Sequence Determinants of a Minibinder Interface on an Rrf2 Family Transcriptional Regulator

The target was an Rrf2 family transcriptional regulator from a Phycisphaerales bacterium; the sequence used may be one domain of it.

Target sequence: MLSQTTEYALRAMACLAQSPDALTPTPELAKKTDVPPNYLAKVLQQLSAADLITGRRGVGGGYRLSRTPAEIRFADVINAVSPIRRFDTPPSAEGVDSQSLGALYTRLDDAAKSVVDVCSKATLADVVSTVRGSAPMGNHQATTNNGRPDGWGSAANIGA

Starting binder sequence: PPPRFRDLSPRERLEVLVENLNALPDEALLVIYMALEDGPRAARRRIERMARSGSPVGRAAAEFLAEFPEDEQEEVLREIDRLARR

The predicted pose of the binder on its target:
């Protein structure tokens, strides 16, 4: 479960990871990701500021990843646009059972750490089905079948 | 029927929220707090969408909200958001 900014950032990064050796023009990236163009520009600026993508102006310009997909963790993308908060210090609340409030914050902080841990181990390579440089190679029936568990901000979050 | 959330004192609101949130599975609790990154109105819509798609954690979060009248659910989420922020 991620913010909309984070979902859009992950879509953009996953799209760039499909063709890591090529520059993808911003209009093409917006079309492929179904991200509103103005929102995409904001997201790309944040990703560029975090050195996750590199831009080039002019004819043949666009964006590409600054590192290989295997070197970019999901946590790197999340931290660039909307860091997951910690819940390590419960607020003081007069008249409220401090043990119950503390227990709630402990559960929330453990859950947040679990999400961060998973995102620190998963990379963009884990969601790329056929990337082998500039040309697609024969597909090993990529493990990404129709039922793959890819709740990390894929188009499935838009299934209205 | 339970008392209206809006009729509770600030202390009573916090007690109700802490008790009900502690009764949720960890995954549903996390979903509620992460959905609030986009604000209470957007969080409510996201939880409803997840529940309609058949997500068990989305249904658990939606069942929590259903403890409150529909016209109070956004305010309930706003209070949870205040609890989560410092």
């Amino acid at each position: 479960m991620l913010s909309q900014t984070t979902e859009y950032a992950l879509r953009a990064m996953a799209c760039l990871a499909q063709s890591p050796d090529a520059l993808t023009p911003t209009p093409e990236l917006a079309k492929k990701t179904d991200v509103p163009p103005n929102y995409l520009a904001k997201v790309l600026q944040q990703l560029s500021a975090a050195d996750l993508i590199t831009g080039r102006r002019g004819v043949g310009g666009g964006y590409r990843l600054s590192r290989t997909p295997a070197e970019i963790r999901f946590a790197d993308v999340i931290n660039a646009v909307s860091p997951i908060r910690r819940f390590d210090t419960p607020p003081s609340a007069e008249g409220v059972d401090s043990q119950s409030l503390g227990a709630l914050y402990t559960r929330l902080d453990d859950a947040a750490k679990s999400v961060v841990d998973v995102c620190s181990k998963a990379t963009l390579a884990d969601v790329v089905s056929t990337v082998r440089g500039s040309a697609p190679m024969g597909n090993h029936q990529a493990t990404t079948n129709n039922g793959r568990p890819d709740g990390w901000g894929s188009a499935a979050n838009i299934g209205a | 029927p339970p008392p209206r959330f809006r009729d509770l004192s600030p202390r009573e609101r916090l007690e109700v929220l802490v008790e009900n949130l502690n009764a949720l599975p960890d995954e549903a609790l996390l979903v509620i707090y992460m959905a609030l990154e986009d604000g209470p109105r957007a969080a409510r819509r996201r939880i409803e969408r997840m529940a309609r798609s058949g997500s068990p954690v989305g249904r658990a979060a939606a069942e929590f909200l259903a403890e409150f009248p529909e016209d109070e659910q956004e305010e309930v989420l706003r209070e949870i958001d205040r609890l989560a922020r410092r």

No experimental measurements were used: the structures and the effects on binding are both computational predictions.

1. The first round set phenylalanine in place of Ala35, tyrosine in place of Glu37 and tyrosine in place of Leu83 against the target: the prediction was unfavorable, and the starting design remained the incumbent. Binder Ala35 had lain lightly near target Met1, and Glu37 near target Ser3 and Ser82, while the backbone of Leu83 hydrogen-bonded to target Tyr105. The variant's modelled placement was too uncertain for its new contacts to be read. Three added aromatic rings may have been difficult to accommodate together, but the round could not separate them.

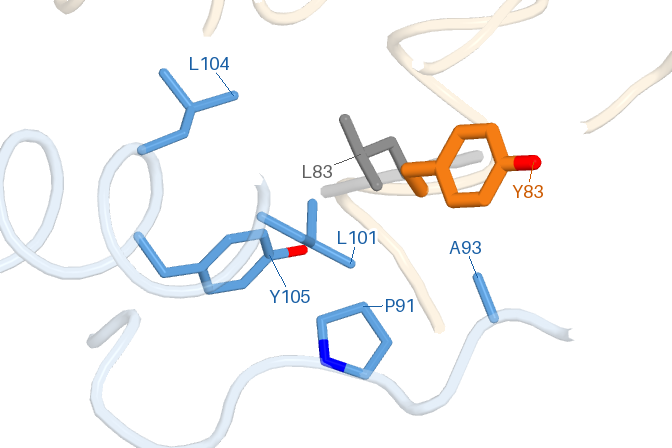
Tyrosine in place of binder Leu83, with the old side chain in gray, the new one in orange and target residues, including Pro91, Leu101 and Tyr105, in blue. Each close-up shows one of several predicted models, with close polar atoms joined by dashes; the text counts only contacts that most of the models share.

2. Methionine in place of Leu24, together with glutamine in place of Glu37, was predicted to make binding no different, and the incumbent was kept. Residue 24, in the loop after helix 1, held its backbone hydrogen bond to target Arg107. On helix 2, Gln37 settled against target Ser3, which Glu37 had only approached. Nearby, binder Asp38 gained hydrogen bonds to target Thr5, and Ala84 met target Phe87. The exchange at residue 24 kept a nonpolar side chain, which probably helped to make it tolerable.

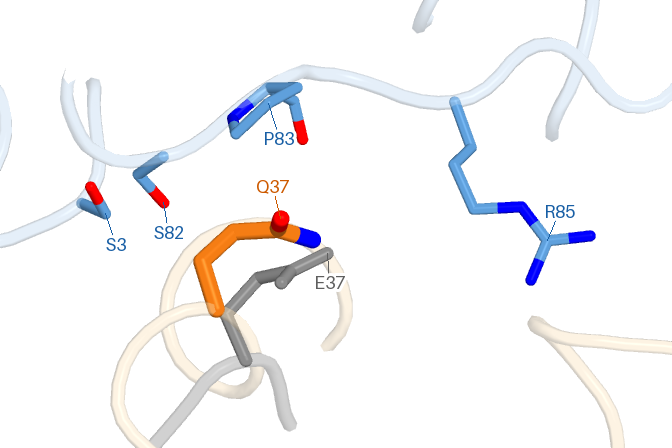
Glutamine in place of binder Glu37, near target Ser3, Ser82, Pro83 and Arg85.

3. It was glutamine in place of Leu21 and aspartate in place of Asn22, both on helix 1, whose consequences were computed next: predicted binding worsened greatly. The incumbent stood. Leu21 had rested against target Leu104. The side chain of Asn22 had hydrogen-bonded to the backbone of target Ser100 and touched Leu104, while its backbone bonded to target Arg107. The new pose was unreliable, so the fate of these contacts was unknown. A polar glutamine probably suited the apolar Leu104 poorly; the share due to Asp22 was not isolated.

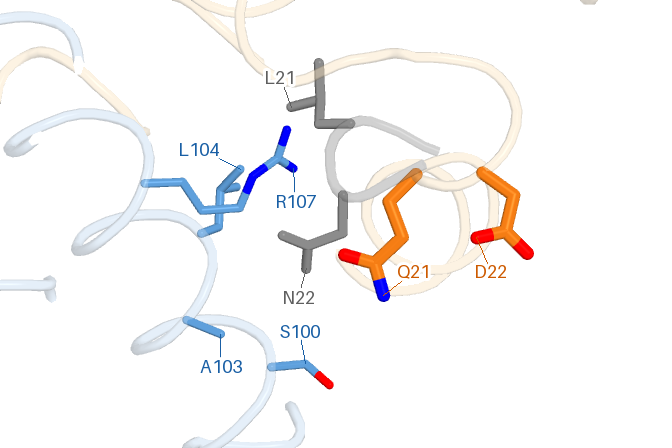
Aspartate in place of binder Asn22 and glutamine in place of Leu21, laid onto the earlier design's pose, with target Ser100, Ala103, Leu104 and Arg107.

4. Glutamine in place of Met34 and glutamine in place of Arg46 were then set against the target: the prediction was favorable, and the double variant became the incumbent. On helix 2, Met34 had covered target Met1, whereas Gln34 lay against target Ile84. On helix 3, Arg46 had touched Met1, hydrogen-bonded to the backbone of target Leu2 and formed a salt bridge with target Glu7; Gln46 retained only the bond to Leu2. The listed contacts therefore did not explain the gain, nor could it be assigned to either residue.

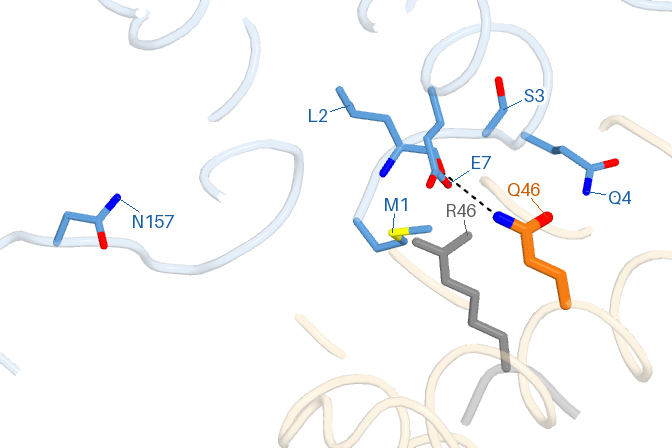
Glutamine in place of binder Arg46, near target Met1, Leu2, Ser3, Gln4 and Glu7.

5. Serine in place of Arg11, glutamate in place of Leu21 and phenylalanine in place of Leu29 were together predicted to make binding much weaker, so the incumbent was unchanged. Arg11 had lain against target Gly95, Leu21 against target Leu104, and Leu29 against target Leu104 and Leu108. No dependable placement was obtained for the variant. One likely burden was the charge of Glu21 beside an apolar leucine, although the three substitutions were not tested apart.

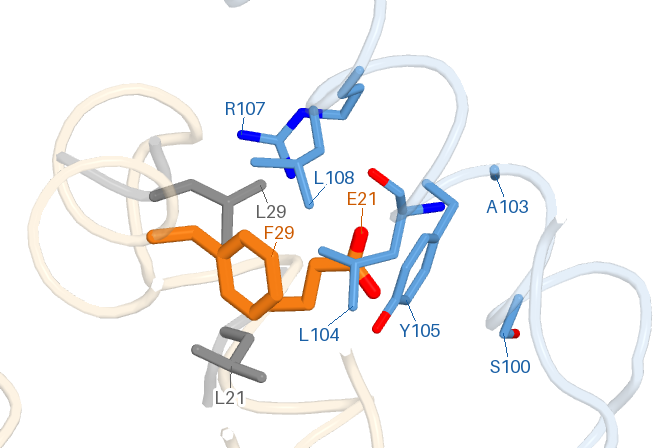
Phenylalanine in place of binder Leu29 and glutamate in place of Leu21, laid onto the earlier design's pose, near target Leu104, Arg107 and Leu108.

6. It was phenylalanine in place of Leu30, methionine in place of Gln34 and valine in place of Met50 whose consequences were examined here: predicted binding worsened, and the incumbent was retained. Leu30 had filled a site formed by target Leu108, Ala111 and Ala112. Gln34 had rested on target Ile84, and Met50 had only grazed target Met1. The variant's pose was again uncertain. The larger Phe30 may have fitted poorly, but the return to Met34 could also have contributed.

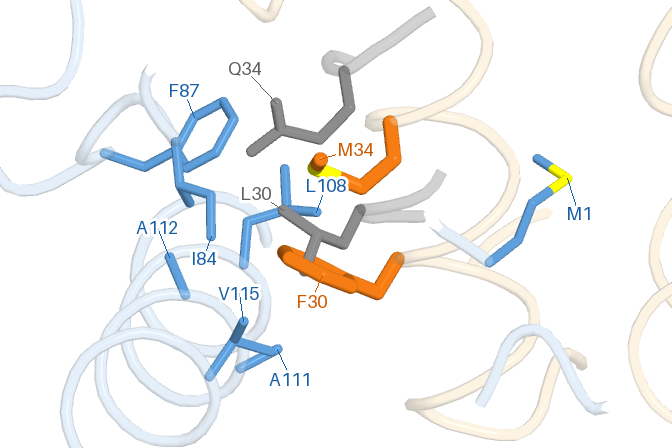
Phenylalanine in place of binder Leu30 and methionine in place of Gln34, near target Met1, Ile84, Leu108, Ala111 and Ala112.

7. The next round set alanine in place of Asp26 and aspartate in place of Leu83 against the target: the prediction was unfavorable. The incumbent held. Asp26 had formed a salt bridge with target Arg107, which Ala26 could not. On helix 5, Leu83 had covered target Pro91 and Leu101; Asp83 kept only slight contact with Pro91 and Tyr105. Hydrogen bonds from binder Asn22 to Arg107 and from Tyr33 to Tyr105 also disappeared. A charged Asp83 probably suited the apolar surface poorly, though its effect was not isolated.

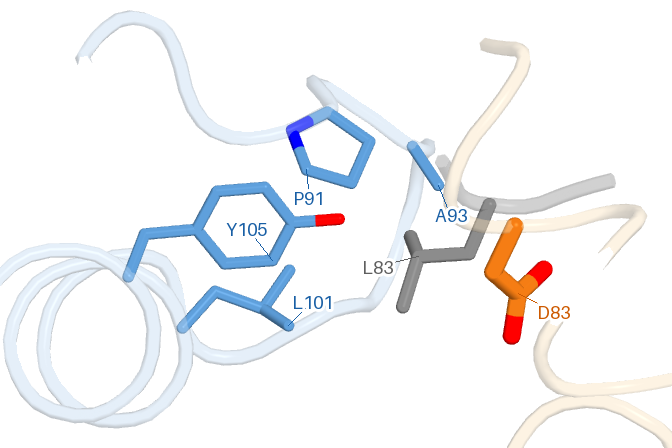
Aspartate in place of binder Leu83, near target Pro91, Ala93, Leu101 and Tyr105.

8. Aspartate in place of Leu29, tyrosine in place of Leu30 and tryptophan in place of Tyr33 were predicted to make binding much weaker, and the incumbent remained. All three residues lay on helix 2. Leu29 had met target Leu104 and Leu108; Leu30 had met Leu108, Ala111 and Ala112; Tyr33 had covered target Phe87, Tyr105 and Leu108 and hydrogen-bonded to Tyr105. The new arrangement could not be placed reliably. Charge at residue 29, facing two leucines, was a plausible cause among three.

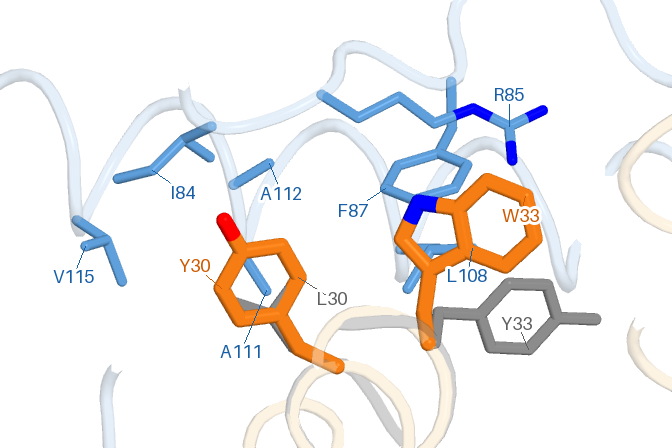
Tryptophan in place of binder Tyr33 and tyrosine in place of Leu30, laid onto the earlier design's pose, near target Phe87, Leu108, Ala111 and Ala112.

9. It was isoleucine in place of Val31 and leucine in place of Tyr33 whose consequences were computed in this round: predicted binding held, and the incumbent was not replaced. Ile31 made firmer contact with target Met1. Leu33 kept target Phe87 and Leu108 but lost the packing and hydrogen bond to Tyr105. The binder also shifted: Pro10 and Leu14 gained contacts with Gly95, Ser100 and Leu101 of the target, while Leu21 lost Leu104 and Asn22 lost its bonds to Arg107. The gains may have offset the losses.

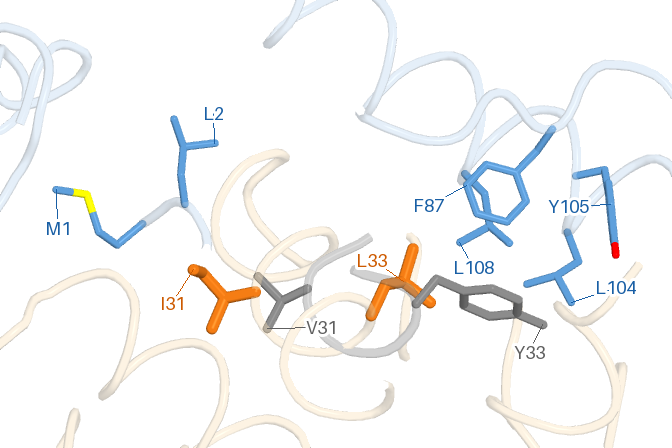
Leucine in place of binder Tyr33 and isoleucine in place of Val31, near target Met1, Phe87, Tyr105 and Leu108.

10. Alanine in place of Leu29, tested alone, was set against the target: the prediction was unfavorable, and the incumbent stayed. Leu29 had lain against target Leu104 and Leu108; Ala29 retained only a faint contact with Leu108. Binder Leu30 moved from Leu108 to Phe87, and the backbone of Leu83 gained a hydrogen bond to Tyr105. The smaller side chain's loss of apolar contact probably outweighed these changes.

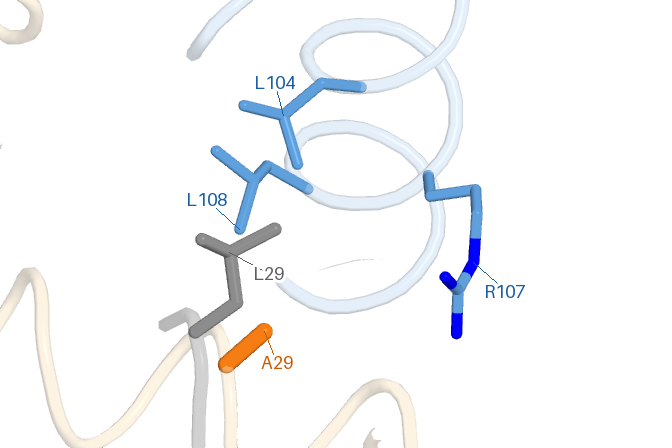
Alanine in place of binder Leu29, near target Leu104, Arg107 and Leu108.

11. Proline in place of Asp26, alanine in place of Leu29 and phenylalanine in place of Tyr33 were together predicted to make binding stronger, and the triple variant became the incumbent. Pro26 still touched target Arg107 but gave up the salt bridge. Phe33 kept target Phe87 and Leu108 without the contacts to Tyr105. Binder Asn22 gained side-chain hydrogen bonds to the backbones of Ser100 and Leu104, and Val18 reached Leu101. Because Ala29 alone had been unfavorable, the gain presumably depended on Pro26, Phe33 or the combination.

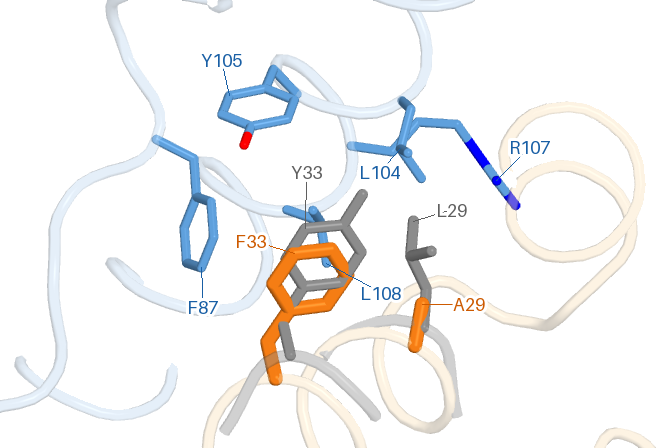
Phenylalanine in place of binder Tyr33 and alanine in place of Leu29, near target Phe87, Leu104, Tyr105 and Leu108.

12. It was methionine in place of Glu15, isoleucine in place of Val18 and methionine in place of Arg86 whose consequences were considered next: predicted binding held, and the incumbent was kept. Met15 stayed only marginally in contact, near target Gly95. Ile18 preserved Val18's contacts with target Ser100 and Leu101, as might be expected of a similar apolar side chain. Met86 kept target Pro91 and added Ala93, while binder Leu83 lost its contact with Leu101.

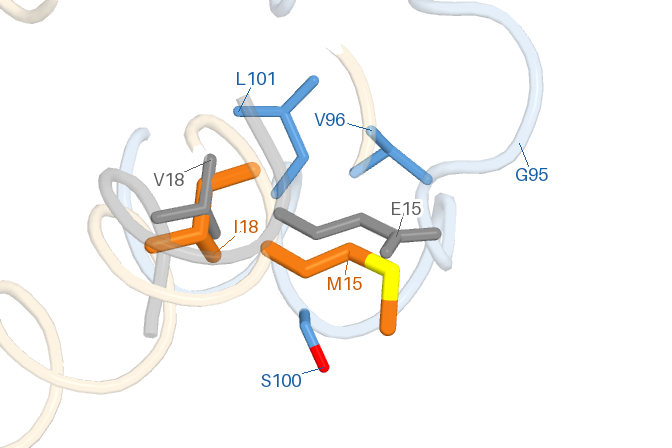
Isoleucine in place of binder Val18 and methionine in place of Glu15, near target Gly95, Val96, Ser100 and Leu101.

13. Alanine in place of Val18, leucine in place of Val31 and alanine in place of Pro40 were set against the target: the prediction was unfavorable, leaving the incumbent unchanged. Ala18 kept Ser100 but lost Leu101, consistent with its smaller size. Leu31 lost Val31's slight contact with target Met1. Residue 40 had no steady target contact before or after, and binder Leu83 gained Pro91. The individual contributions remained unresolved.

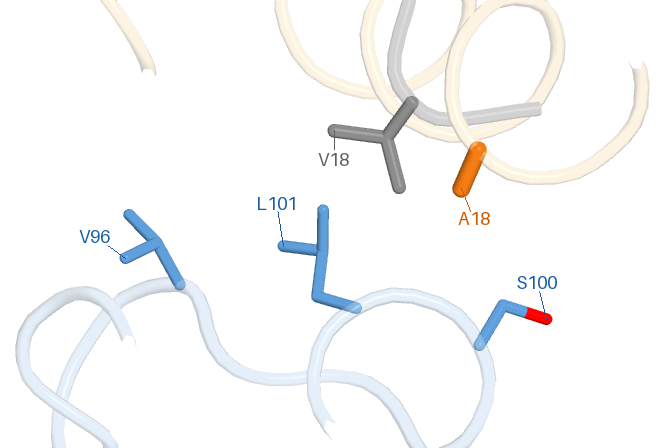
Alanine in place of binder Val18, near target Val96, Ser100 and Leu101.

14. Tyrosine in place of Leu83, now tested alone, was predicted to make binding weaker, and the incumbent remained. The backbone hydrogen bond to target Tyr105 survived, but the side-chain contact with target Leu101 did not. Binder Glu37 gained a hydrogen bond to Ser82, while Asn22 lost its bond to the backbone of Leu104. The lost apolar contact at Leu101 was the simplest explanation.

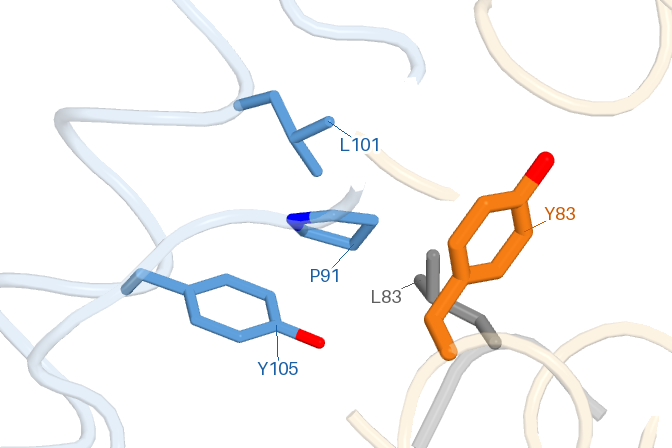
Tyrosine in place of binder Leu83, near target Pro91, Leu101 and Tyr105.

15. It was leucine in place of Asn22, serine in place of Leu30 and glutamate in place of Val31 whose consequences were reported here: predicted binding worsened greatly, and the incumbent stood. Asn22 had hydrogen-bonded through its side chain to the backbones of target Ser100 and Leu104, which a leucine side chain cannot do. Leu30 had covered target Phe87, Ala111 and Ala112, and Val31 had lain near Met1. The variant's placement was unreliable. Loss of the Asn22 bonds was a likely cost, but not a proven sole cause.

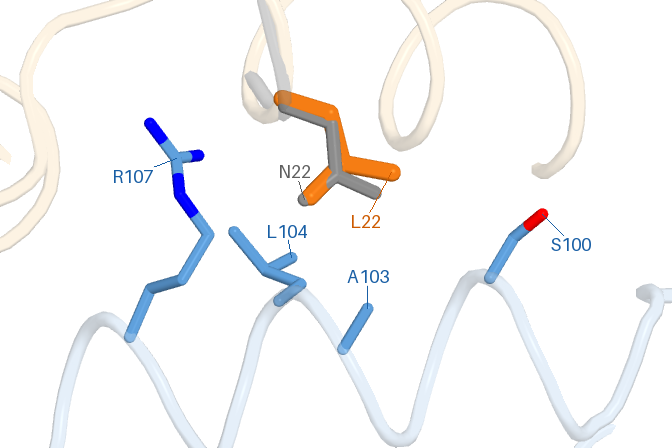
Leucine in place of binder Asn22, laid onto the earlier design's pose, near target Ser100, Ala103, Leu104 and Arg107.

16. Aspartate in place of Pro26 and arginine in place of Gln34 were set against the target: the prediction was strongly unfavorable, and the incumbent was retained. Asp26 restored the salt bridge with target Arg107 and touched Ala111; Arg34 lay against both Met1 and Ile84. These local gains did not explain the result. On helix 1, however, Val18 lost target Leu101, and Asn22 lost its side-chain bonds to the backbones of Ser100 and Leu104, which may have contributed.

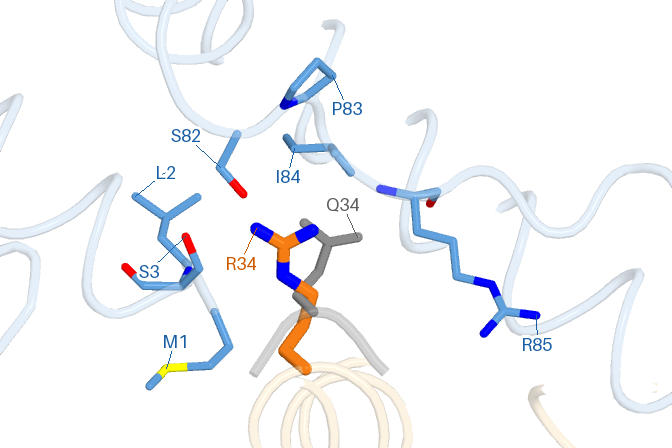
Arginine in place of binder Gln34, near target Met1, Leu2, Ile84 and Arg85.

17. Phenylalanine in place of Gln46, tested alone, was predicted to make binding much stronger, and it became the incumbent. Gln46 had hydrogen-bonded to the backbone of target Leu2 and to Glu7, and had touched Gln4. Phe46 instead spread across Met1, Leu2, Ser3, Gln4 and Glu7. Binder Gln34 also gained contact with Leu2 and a side-chain hydrogen bond to the backbone of Arg85, and Ala35 gained a backbone-to-backbone bond with Leu2. The large aromatic side chain probably supplied apolar cover that glutamine could not.

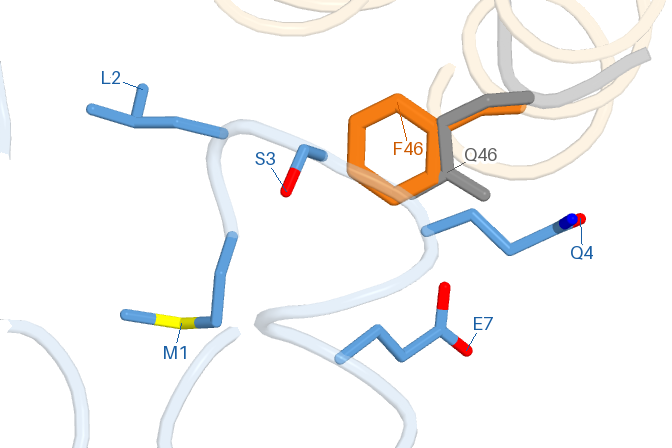
Phenylalanine in place of binder Gln46, near target Met1, Leu2, Ser3, Gln4 and Glu7.

This last variant was the best design overall, predicted to bind far better than the start. It carried Pro26, Ala29, Phe33, Gln34 and Phe46.

Final binder sequence: PPPRFRDLSPRERLEVLVENLNALPPEAALVIFQALEDGPRAARRFIERMARSGSPVGRAAAEFLAEFPEDEQEEVLREIDRLARR

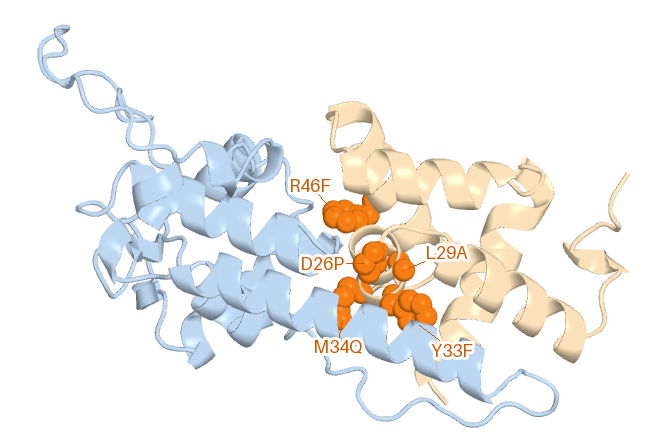
The whole final complex, with the target in pale blue, the binder in pale orange and the side chains that differ from the start as orange spheres.

Taken together, the predictions favored a binder that covers the target's apolar patches while keeping a few specific hydrogen bonds. The clearest lesson was at binder residue 46, where a large aromatic side chain served the target's Met1 to Gln4 segment and Glu7 better than glutamine. Residue 83 called for leucine against target Leu101: tyrosine alone was unfavorable, and aspartate appeared in a losing pair.

On helix 1, the predictions supported leucine at residue 21 and asparagine at 22, since every departure from either belonged to a strongly unfavorable combination. Residue 18 accepted isoleucine within a neutral set, whereas alanine appeared in a losing one. On helix 2, leucine at residue 30 was the safest choice, with phenylalanine, tyrosine and serine all found in losing sets. Phenylalanine at 33 and proline at 26 were favored together, not individually proven. Gln34 likewise rested on combined evidence.

Residue 29 demanded more caution. Alanine weakened predicted binding when tested alone, yet belonged to a successful triple; leucine was not retested beside Pro26 and Phe33. The predictions advised against placing charge or unsuited polarity opposite target Leu104, Leu108 or Leu101, and against assuming that a restored salt bridge with Arg107 would compensate for contacts lost elsewhere.